The binder, an antibody Fv, covers a largely helical surface of the flagellar protein FliT from a Rhodospirillales bacterium, where nonpolar side chains lie among charged ones. Every structure and effect on binding here comes from a prediction model, and none is measured.

Target sequence: MLTDLYAQLTRLHGDLQKLVAAPCRDDDAAQLFARIAAIERKIVTFPPETIDDAIIKLQMLRMEAGGDLPDWQRQMLGQVVSVLKREAGSRQPAAT

Starting design: VH: QVQLQESGPGLVAPSQSLSITCTVSGFSLTDYSVNWVRQPPGKGLEWLGMIYLDGLTAYNSALKSRLSISKDNSKSQVFLKMNSLHTDDTARYYCARYSFGSLHYWGQGTTLTVSS VL: DIVLTQSPASLSASVGETVTITCRASGNIDGYVAWYQQKQGKSPQLLVYYAELLRDGVPSRFSGSGSGTQYSLKINSLQPDDFGSYYCQHGTGYPMTFGGGTKLEIK

Structure prediction before any mutation:
Amino acid sequence: MLTDLYAQLTRLHGDLQKLVAAPCRDDDAAQLFARIAAIERKIVTFPPETIDDAIIKLQMLRMEAGGDLPDWQRQMLGQVVSVLKREAGSRQPAAT
Amino acid sequence: QVQLQESGPGLVAPSQSLSITCTVSGFSLTDYSVNWVRQPPGKGLEWLGMIYLDGLTAYNSALKSRLSISKDNSKSQVFLKMNSLHTDDTARYYCARYSFGSLHYWGQGTTLTVSS
Amino acid sequence: DIVLTQSPASLSASVGETVTITCRASGNIDGYVAWYQQKQGKSPQLLVYYAELLRDGVPSRFSGSGSGTQYSLKINSLQPDDFGSYYCQHGTGYPMTFGGGTKLEIK
Repeated sequence: MLTDLYAQLTRLHGDLQKLVAAPCRDDDAAQLFARIAAIERKIVTFPPETIDDAIIKLQMLRMEAGGDLPDWQRQMLGQVVSVLKREAGSRQPAAT
Repeated sequence: QVQLQESGPGLVAPSQSLSITCTVSGFSLTDYSVNWVRQPPGKGLEWLGMIYLDGLTAYNSALKSRLSISKDNSKSQVFLKMNSLHTDDTARYYCARYSFGSLHYWGQGTTLTVSS
Repeated sequence: DIVLTQSPASLSASVGETVTITCRASGNIDGYVAWYQQKQGKSPQLLVYYAELLRDGVPSRFSGSGSGTQYSLKINSLQPDDFGSYYCQHGTGYPMTFGGGTKLEIK
């Protein structure tokens, strides 16, 4: 389930921000980078199972491919993501 | 579209310091890390260091005492500084955007010649 | 730090041939391998990441494989435009390391 992996990725990026704000050991930074890399690889390779998974896949693909795609293709991907976000929102309870 | 462009002094004397600027467009430096790689003439690629999206830096251990990487997110610029230059530092210097374990986008590079 | 040993250091082959370049790591790198092509006077270009995934726009005659400490880049049906240098790279953030390179010359 990519949503759980994406949440973990977000937390690890927060942990990196804490290391930037305070003195840190090289081993601590290297461990966080390795954990981030492992989660990113799972998100790239794990097949999507839900609409939210598909949104995450498309957002990461759009960000990665942005410089290699013509503007009209990037715009089309953005339009697809917008529709999927509406469908995911209509199927999920409001966040607490 | 994603672009990176390096600019630097071209020619520098030994023992002096270097500053190279990487100007990026098509993405935000708050979202992606940028890496520095150099290539001496006729030789292979050597990783120098990186600055992560949140500002954390890491360096090639052999060069760490001479390197400093910083950035200005609002200007879309990454800076490479190197002290105590040697003629062995003559190389083409690249900045590149990291994604998914690799360097997906590269600048065209800028040549530094260290010569007396 | 992980050391990457590429072989061969140089290679000469004809258009239409199939070649394989290898990259051996000093320790297990778990498929965190990328391959780059660099043509004379140009920046490196990513071909393969995560050992076997082709970057968009890379022809399917390129393929990556391997596991553990041993990885390969295979080029089927060499084209005139394939000559240049090839580099493997390992990294999960930092530090990154590059192989020594393989120069591919097309006869």

Residues are numbered sequentially along each chain, not by an antibody convention. Each trial modifies the template, the best design so far.

## Trial 1: Tyrosines in both chains

Heavy-chain Y to M at position 32 joins light-chain Y to W at position 50 and Y to V at position 94. Predicted binding is weaker, and no reliable pose emerges. In the template, heavy-chain Y32 hydrogen-bonds to the target's M63 backbone, which methionine's side chain cannot do. Light-chain Y50 lies against target R41 and V44, and Y94 against A30 and F33, so any of these changes could be responsible.

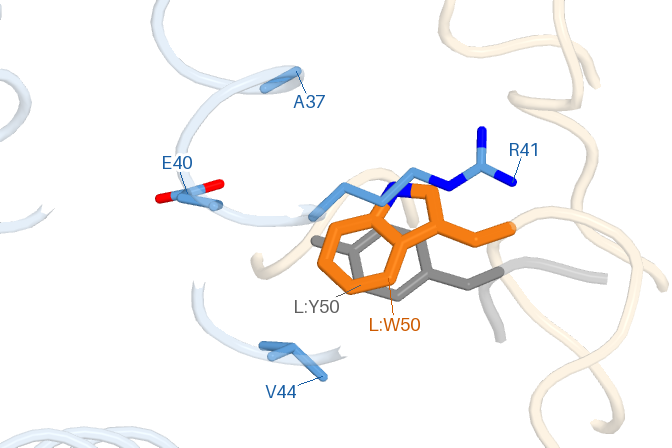
Light-chain Y to W at position 50 near target R41 and V44, with the old side chain gray, the new one orange and target residues blue. Each close-up shows one of several predicted models, with close polar atoms joined by dashes; the description keeps to bonds found in a majority of the models.

## Trial 2: Aromatic residues near target R41

Heavy-chain F to H at position 100 accompanies light-chain Y to W at position 32 and Y to D at position 50. The design ranks worse and cannot be placed with confidence. The original rings cover target A37, E40, R41, V44, M60 and E64. Histidine and aspartate may be too polar for the surface around V44.

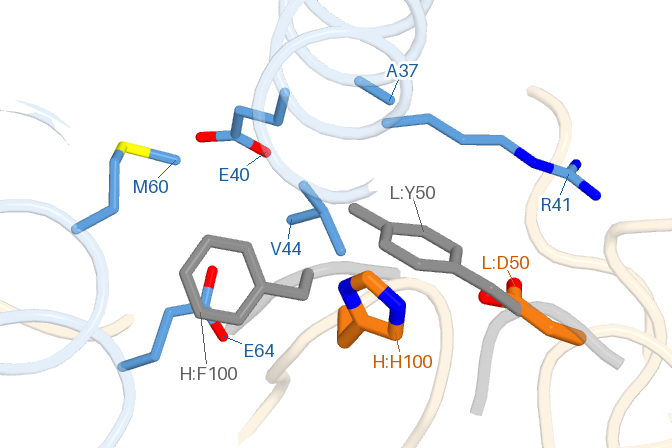
Heavy-chain F to H at position 100 and light-chain Y to D at position 50, with target R41, V44 and E64.

## Trial 3: Tyrosine hydroxyls

The heavy chain takes Y to F at positions 32 and 52. This is predicted to destabilize the complex, whose arrangement becomes uncertain. The tyrosines hydrogen-bond to the target's M63 backbone and H13, respectively. Phenylalanine lacks only the hydroxyl, suggesting that at least one of these groups matters in this template.

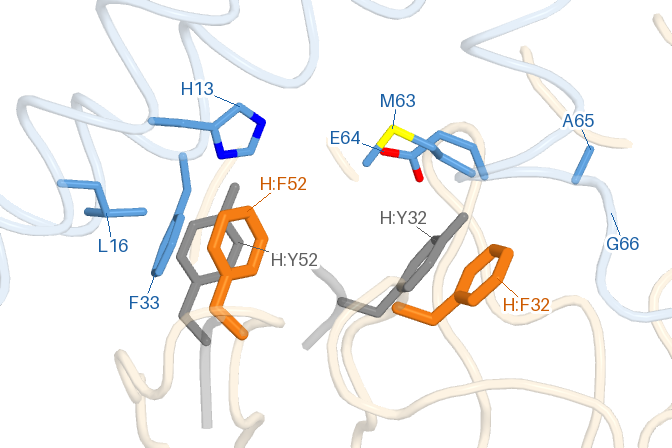
Heavy-chain Y to F at positions 32 and 52, with target H13, F33 and M63.

## Trial 4: The CDR3 loops

Heavy-chain R to K at position 97 and Y to F at position 105 come with light-chain Y to L at position 94. Predicted binding is essentially unchanged, and the starting design remains the template. The salt bridge from position 97 moves from target E64 to D68, while F105 gives up a hydrogen bond to the E64 backbone. Light-chain L94 still covers target A30 and F33, so an aromatic ring seems optional there.

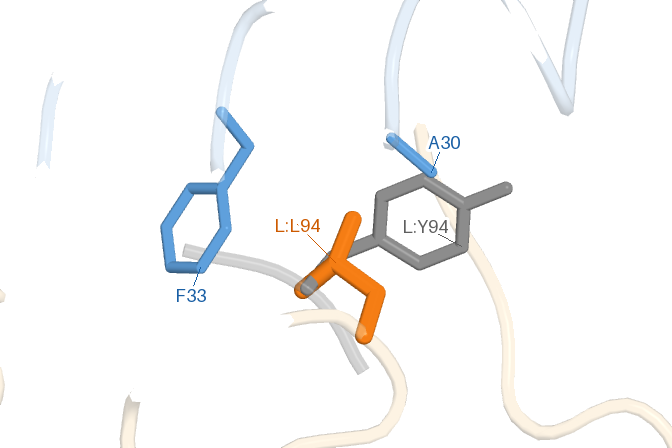
Light-chain Y to L at position 94 beside target A30 and F33, with the old binder overlaid on the new pose.

## Trial 5: Heavy-chain CDR1 and CDR2

The heavy-chain substitutions are S to A at position 33, Y to H at position 52 and D to N at position 54. Predicted binding is stronger, and all three enter the template. H52 retains contact with target L16 and F33 without the hydrogen bond to H13, so that bond appears dispensable. N54 touches only target V20, where a neutral amide may suit better than a charge. Heavy-chain A33 makes no lasting contact.

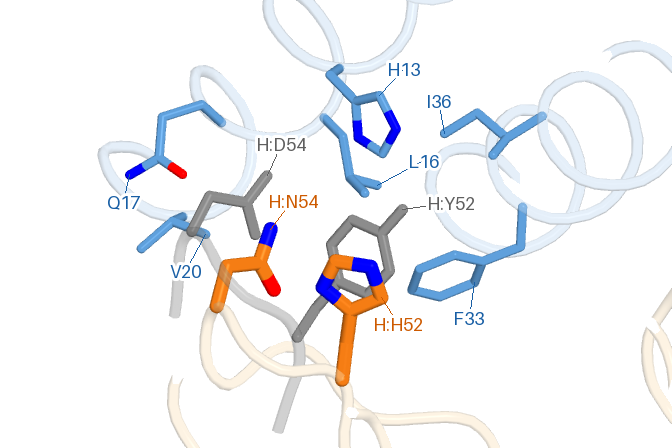
Heavy-chain Y to H at position 52 and D to N at position 54, with target L16, V20 and F33.

## Trial 6: A reversion and two leucines

Heavy-chain H to Y at position 52 is paired with light-chain G to L at position 31 and T to L at position 92. The design ranks far worse, with no dependable pose. Since the starting design accommodates Y52, suspicion falls on the leucines. They replace small residues that graze target R41 and A34, and may crowd the helix.

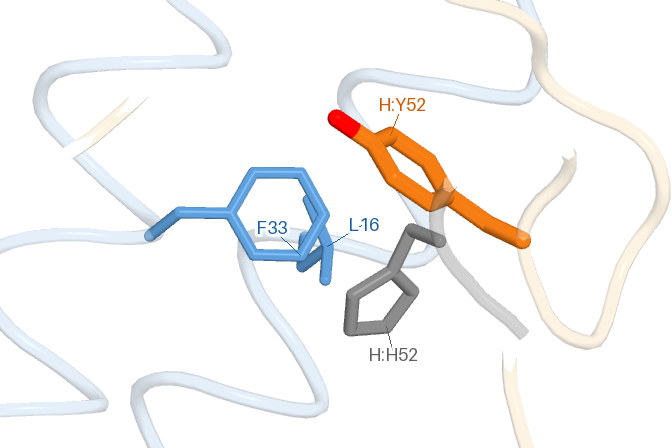
Heavy-chain H to Y at position 52, with target L16 and F33.

## Trial 7: Aliphatic side chains

This trial combines heavy-chain A to L at position 58 with light-chain Y to I at position 32. It is predicted to strengthen binding greatly, and both are carried forward. Where alanine makes no steady contact, L58 reaches target D26, A30 and F33, plausibly burying more nonpolar surface. Light-chain I32 keeps contact with target R41 and shifts from A38 to A37. Heavy-chain R97 also gains a salt bridge to target D68.

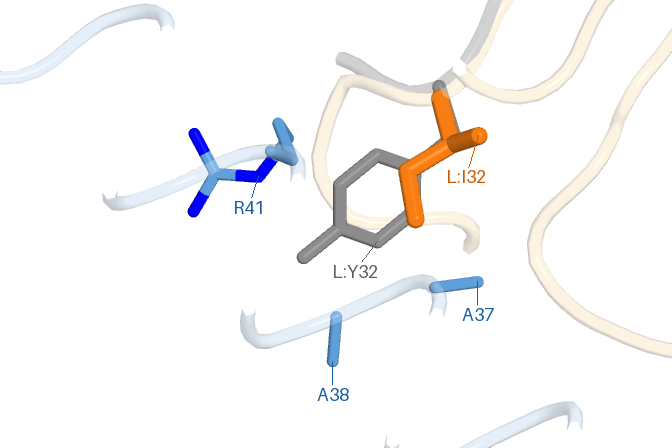
Light-chain Y to I at position 32, with target A37, A38 and R41.

## Trial 8: Two amides and a tryptophan

Heavy-chain L to N at position 58 and S to N at position 99 join light-chain G to W at position 31. Predicted binding is weaker. Polar N58 only brushes target A30, and N99 loses serine's hydrogen bond to E64. The new contact between light-chain W31 and target R41 apparently cannot compensate.

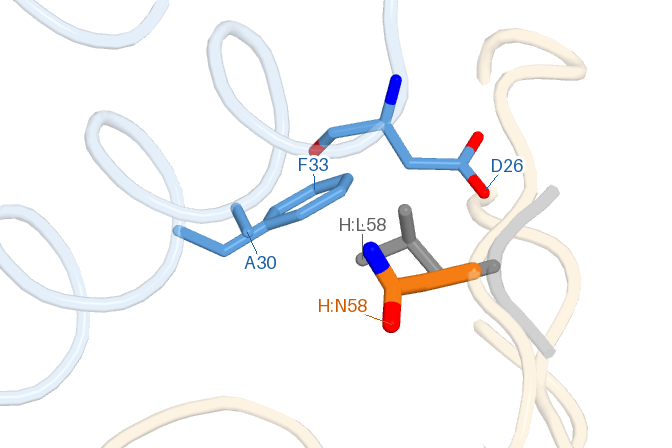
Heavy-chain L to N at position 58, with target D26, A30 and F33.

## Trial 9: Heavy-chain CDR2 and CDR3

The heavy chain receives L to K at position 53, L to I at position 56 and F to L at position 100. These are predicted to stabilize the complex and become part of the template. I56 keeps target L16, V20 and F33 but releases L19, L100 keeps only E64, and K53 has no stable partner. Heavy-chain Y32 gains a hydrogen bond to the target's D68 backbone, but the contacts do not clearly explain the improvement.

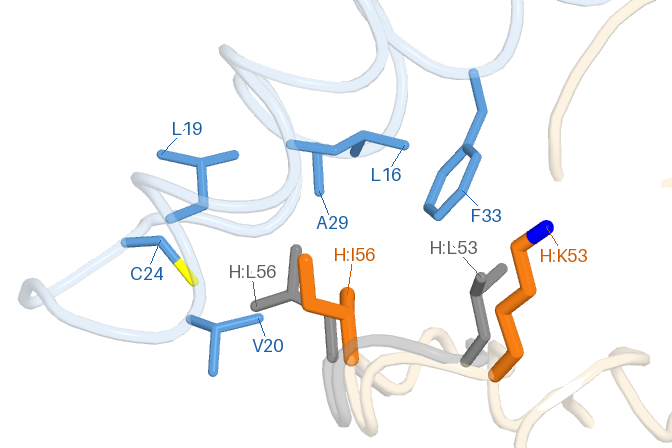
Heavy-chain L to I at position 56 and L to K at position 53, with target L16, L19, V20 and F33.

## Trial 10: Glycine out, glycine in

Heavy-chain G to D at position 26 and S to G at position 99 accompany light-chain I to F at position 32. Predicted binding is much weaker. G99 cannot reproduce serine's hydrogen bond to target E64, and heavy-chain Y32 loses its bond to the E64 backbone. Heavy-chain D26 finds no partner and may be repelled by target D68. Light-chain F32 adds contact with target A38, so wider coverage is no guarantee of improvement.

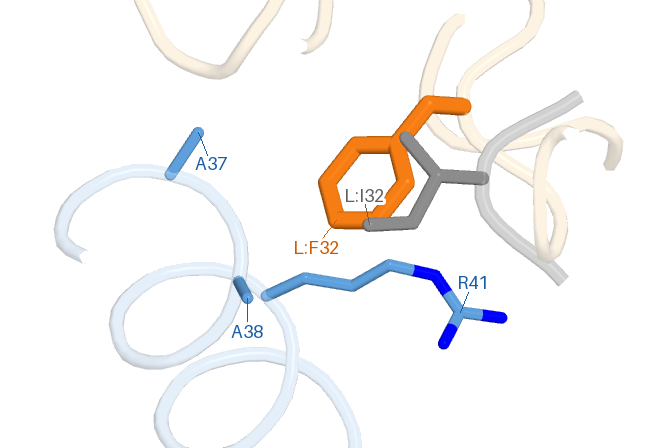
Light-chain I to F at position 32, with target A37, A38 and R41.

## Trial 11: Polar side chains

Heavy-chain L to R at position 58 and L to S at position 100 come with light-chain G to N at position 31. The design ranks worse. R58 forms a salt bridge with target D26 but leaves A30, S100 hydrogen-bonds to E64, and light-chain N31 merely skims R41. Exposed polar bonds compete with water and may be worth less than the leucine packing they replace.

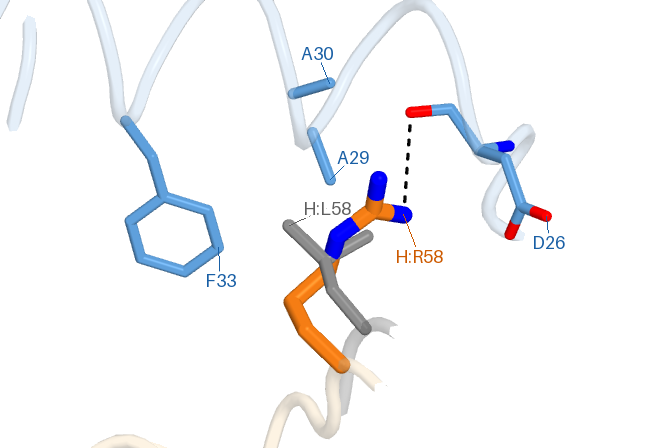
Heavy-chain L to R at position 58, with target D26, A30 and F33.

## Trial 12: Across the light chain

The light chain takes I to A at position 32, Y to L at position 50 and Y to T at position 94. Together they are predicted to weaken binding. A32 no longer reaches target A37, and L50 loses both T45 and the hydrogen bond to the R41 backbone. T94 still meets target F33, so the other two substitutions are the likelier causes.

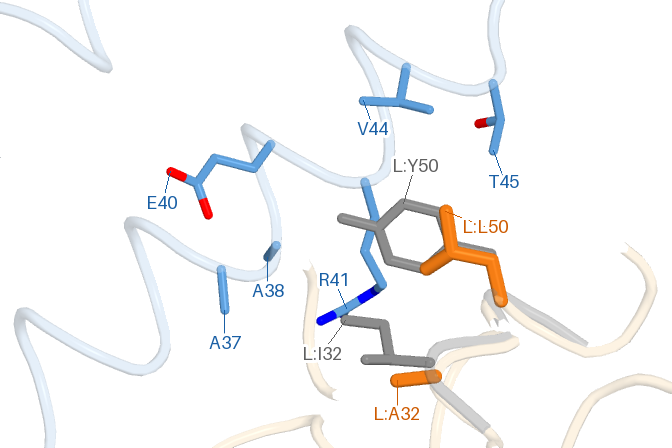
Light-chain Y to L at position 50 and I to A at position 32, with target A37, R41, V44 and T45.

## Trial 13: Opposite ends of the site

The heavy-chain substitutions are D to Y at position 31, Y to L at position 32 and L to A at position 58. Predicted binding is weaker. Y31 touches target G66 instead of G67, and L32 cannot make tyrosine's hydrogen bonds to E64 and D68. A58 is too short to reach target F33, so both ends probably loosen.

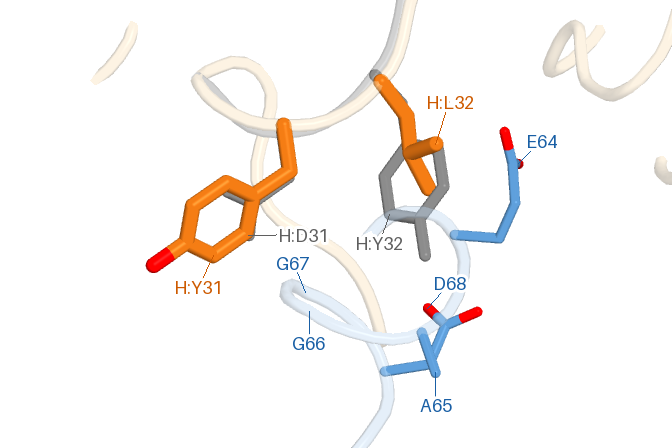
Heavy-chain D to Y at position 31 and Y to L at position 32, with target E64 through D68.

## Trial 14: Aspartates in CDR2

Heavy-chain N to D at position 54 and L to D at position 58 join light-chain G to Y at position 31. This is predicted to destabilize the complex sharply. D54 still touches target V20 and light-chain Y31 gains R41, but D58 loses all of leucine's contacts. A carboxylate probably fits poorly beside the target's acidic D26 and nonpolar F33.

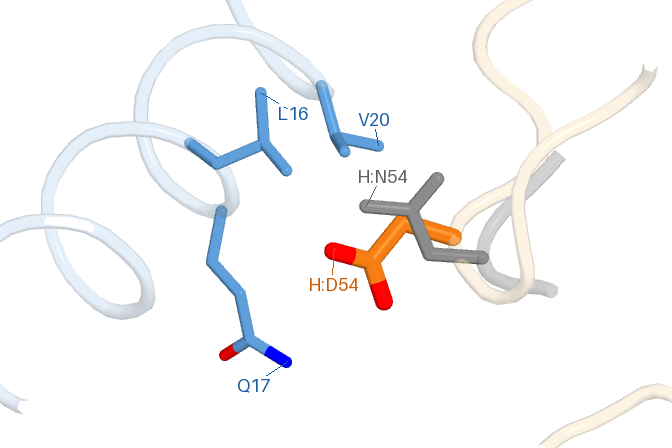
Heavy-chain N to D at position 54, with target L16, Q17 and V20.

## Trial 15: Side-chain size in the heavy chain

The heavy chain receives H to W at position 52, N to S at position 54 and R to K at position 97. The result ranks worse. W52 meets the same target residues as histidine, while S54 only grazes Q17 and V20. K97 loses the salt bridge to target D68. Lysine forms that bridge in trial 4, so its reach seems to depend on the surrounding residues.

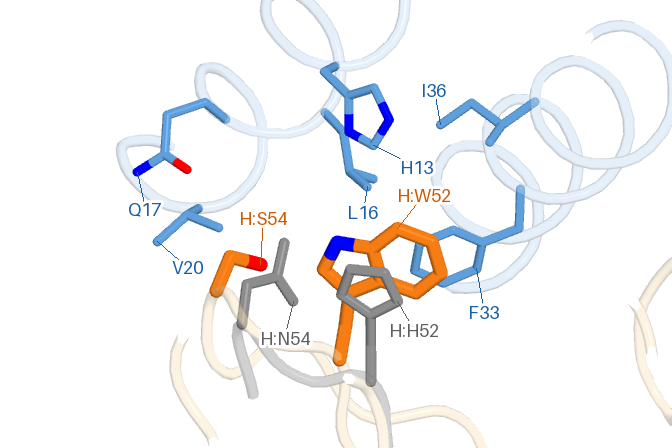
Heavy-chain H to W at position 52 and N to S at position 54, with target L16, V20 and F33.

## Trial 16: Beta-branched residues

Heavy-chain L to I at position 58 accompanies light-chain Y to T at position 50 and L to H at position 53. Predicted binding is far weaker, and the pose is unresolved. Threonine is probably too short to span target R41, V44 and T45 as Y50 does. Isoleucine's different branching at position 58 may also matter, but its effect cannot be separated.

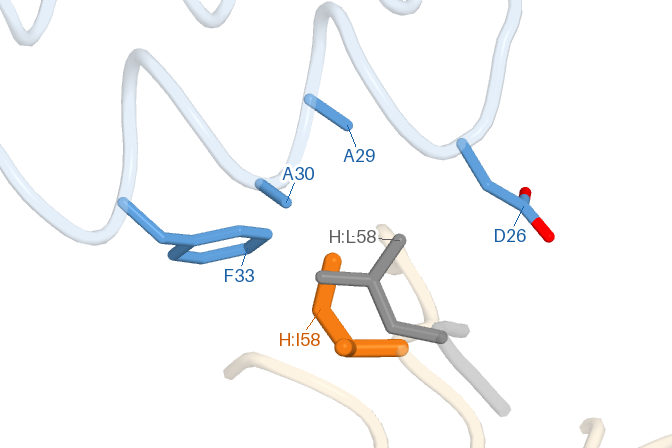
Heavy-chain L to I at position 58, with target D26, A30 and F33.

## Trial 17: Histidine and two glycine sites

Heavy-chain Y to H at position 32 joins light-chain G to F at position 31 and G to K at position 91. The combination is predicted to weaken binding. The shorter H32 loses the hydrogen bonds to target E64 and D68. Light-chain F31 contacts target R41, but Y50 loses its bond to that residue's backbone, and K91 only skims F33 and A37.

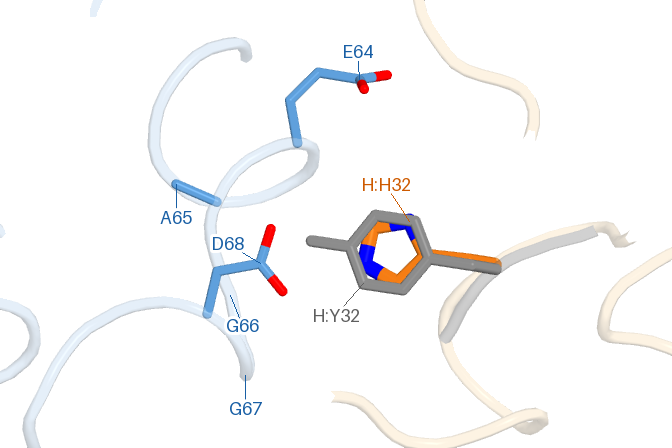
Heavy-chain Y to H at position 32, with target E64, G67 and D68.

## What the predictions favor

The best design is that of trial 9, which also carries the substitutions of trials 5 and 7. It ranks far better than the start and has a confidently modelled interface.

Final design: VH: QVQLQESGPGLVAPSQSLSITCTVSGFSLTDYAVNWVRQPPGKGLEWLGMIHKNGITLYNSALKSRLSISKDNSKSQVFLKMNSLHTDDTARYYCARYSLGSLHYWGQGTTLTVSS VL: DIVLTQSPASLSASVGETVTITCRASGNIDGIVAWYQQKQGKSPQLLVYYAELLRDGVPSRFSGSGSGTQYSLKINSLQPDDFGSYYCQHGTGYPMTFGGGTKLEIK

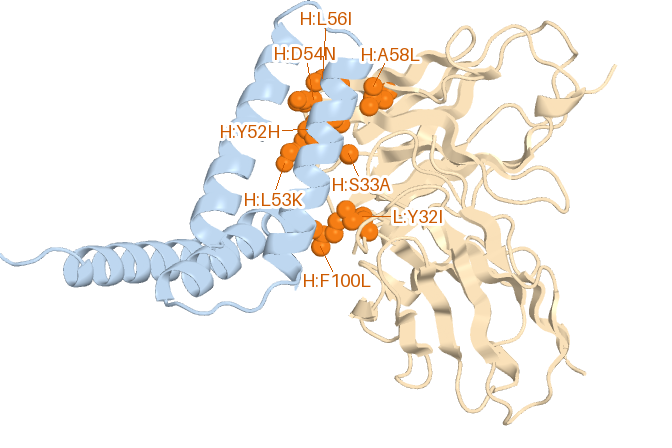
The final complex, with the target pale blue, the binder pale orange and side chains that differ from the start as orange spheres.

Because substitutions always come in groups, individual preferences remain inferences. The predictions favor nonpolar cover over target L16, V20, A30 and F33, supplied by heavy-chain M50, I56 and L58 with light-chain Y94, and flanked by heavy-chain H52 and neutral N54. Target E64 through D68 calls for hydrogen-bond donors and positive charge: heavy-chain Y32, S99 and R97. Along target A37 to T45, the favored light-chain residues are aliphatic I32 and Y50, which offers both a ring and a hydroxyl.

The predictions argue against small, polar or charged residues at heavy-chain position 58, replacing the tyrosines at heavy-chain position 32 or light-chain position 50, and enlarging light-chain G31. Every design with such a change ranks worse than its template, even when it gains new contacts.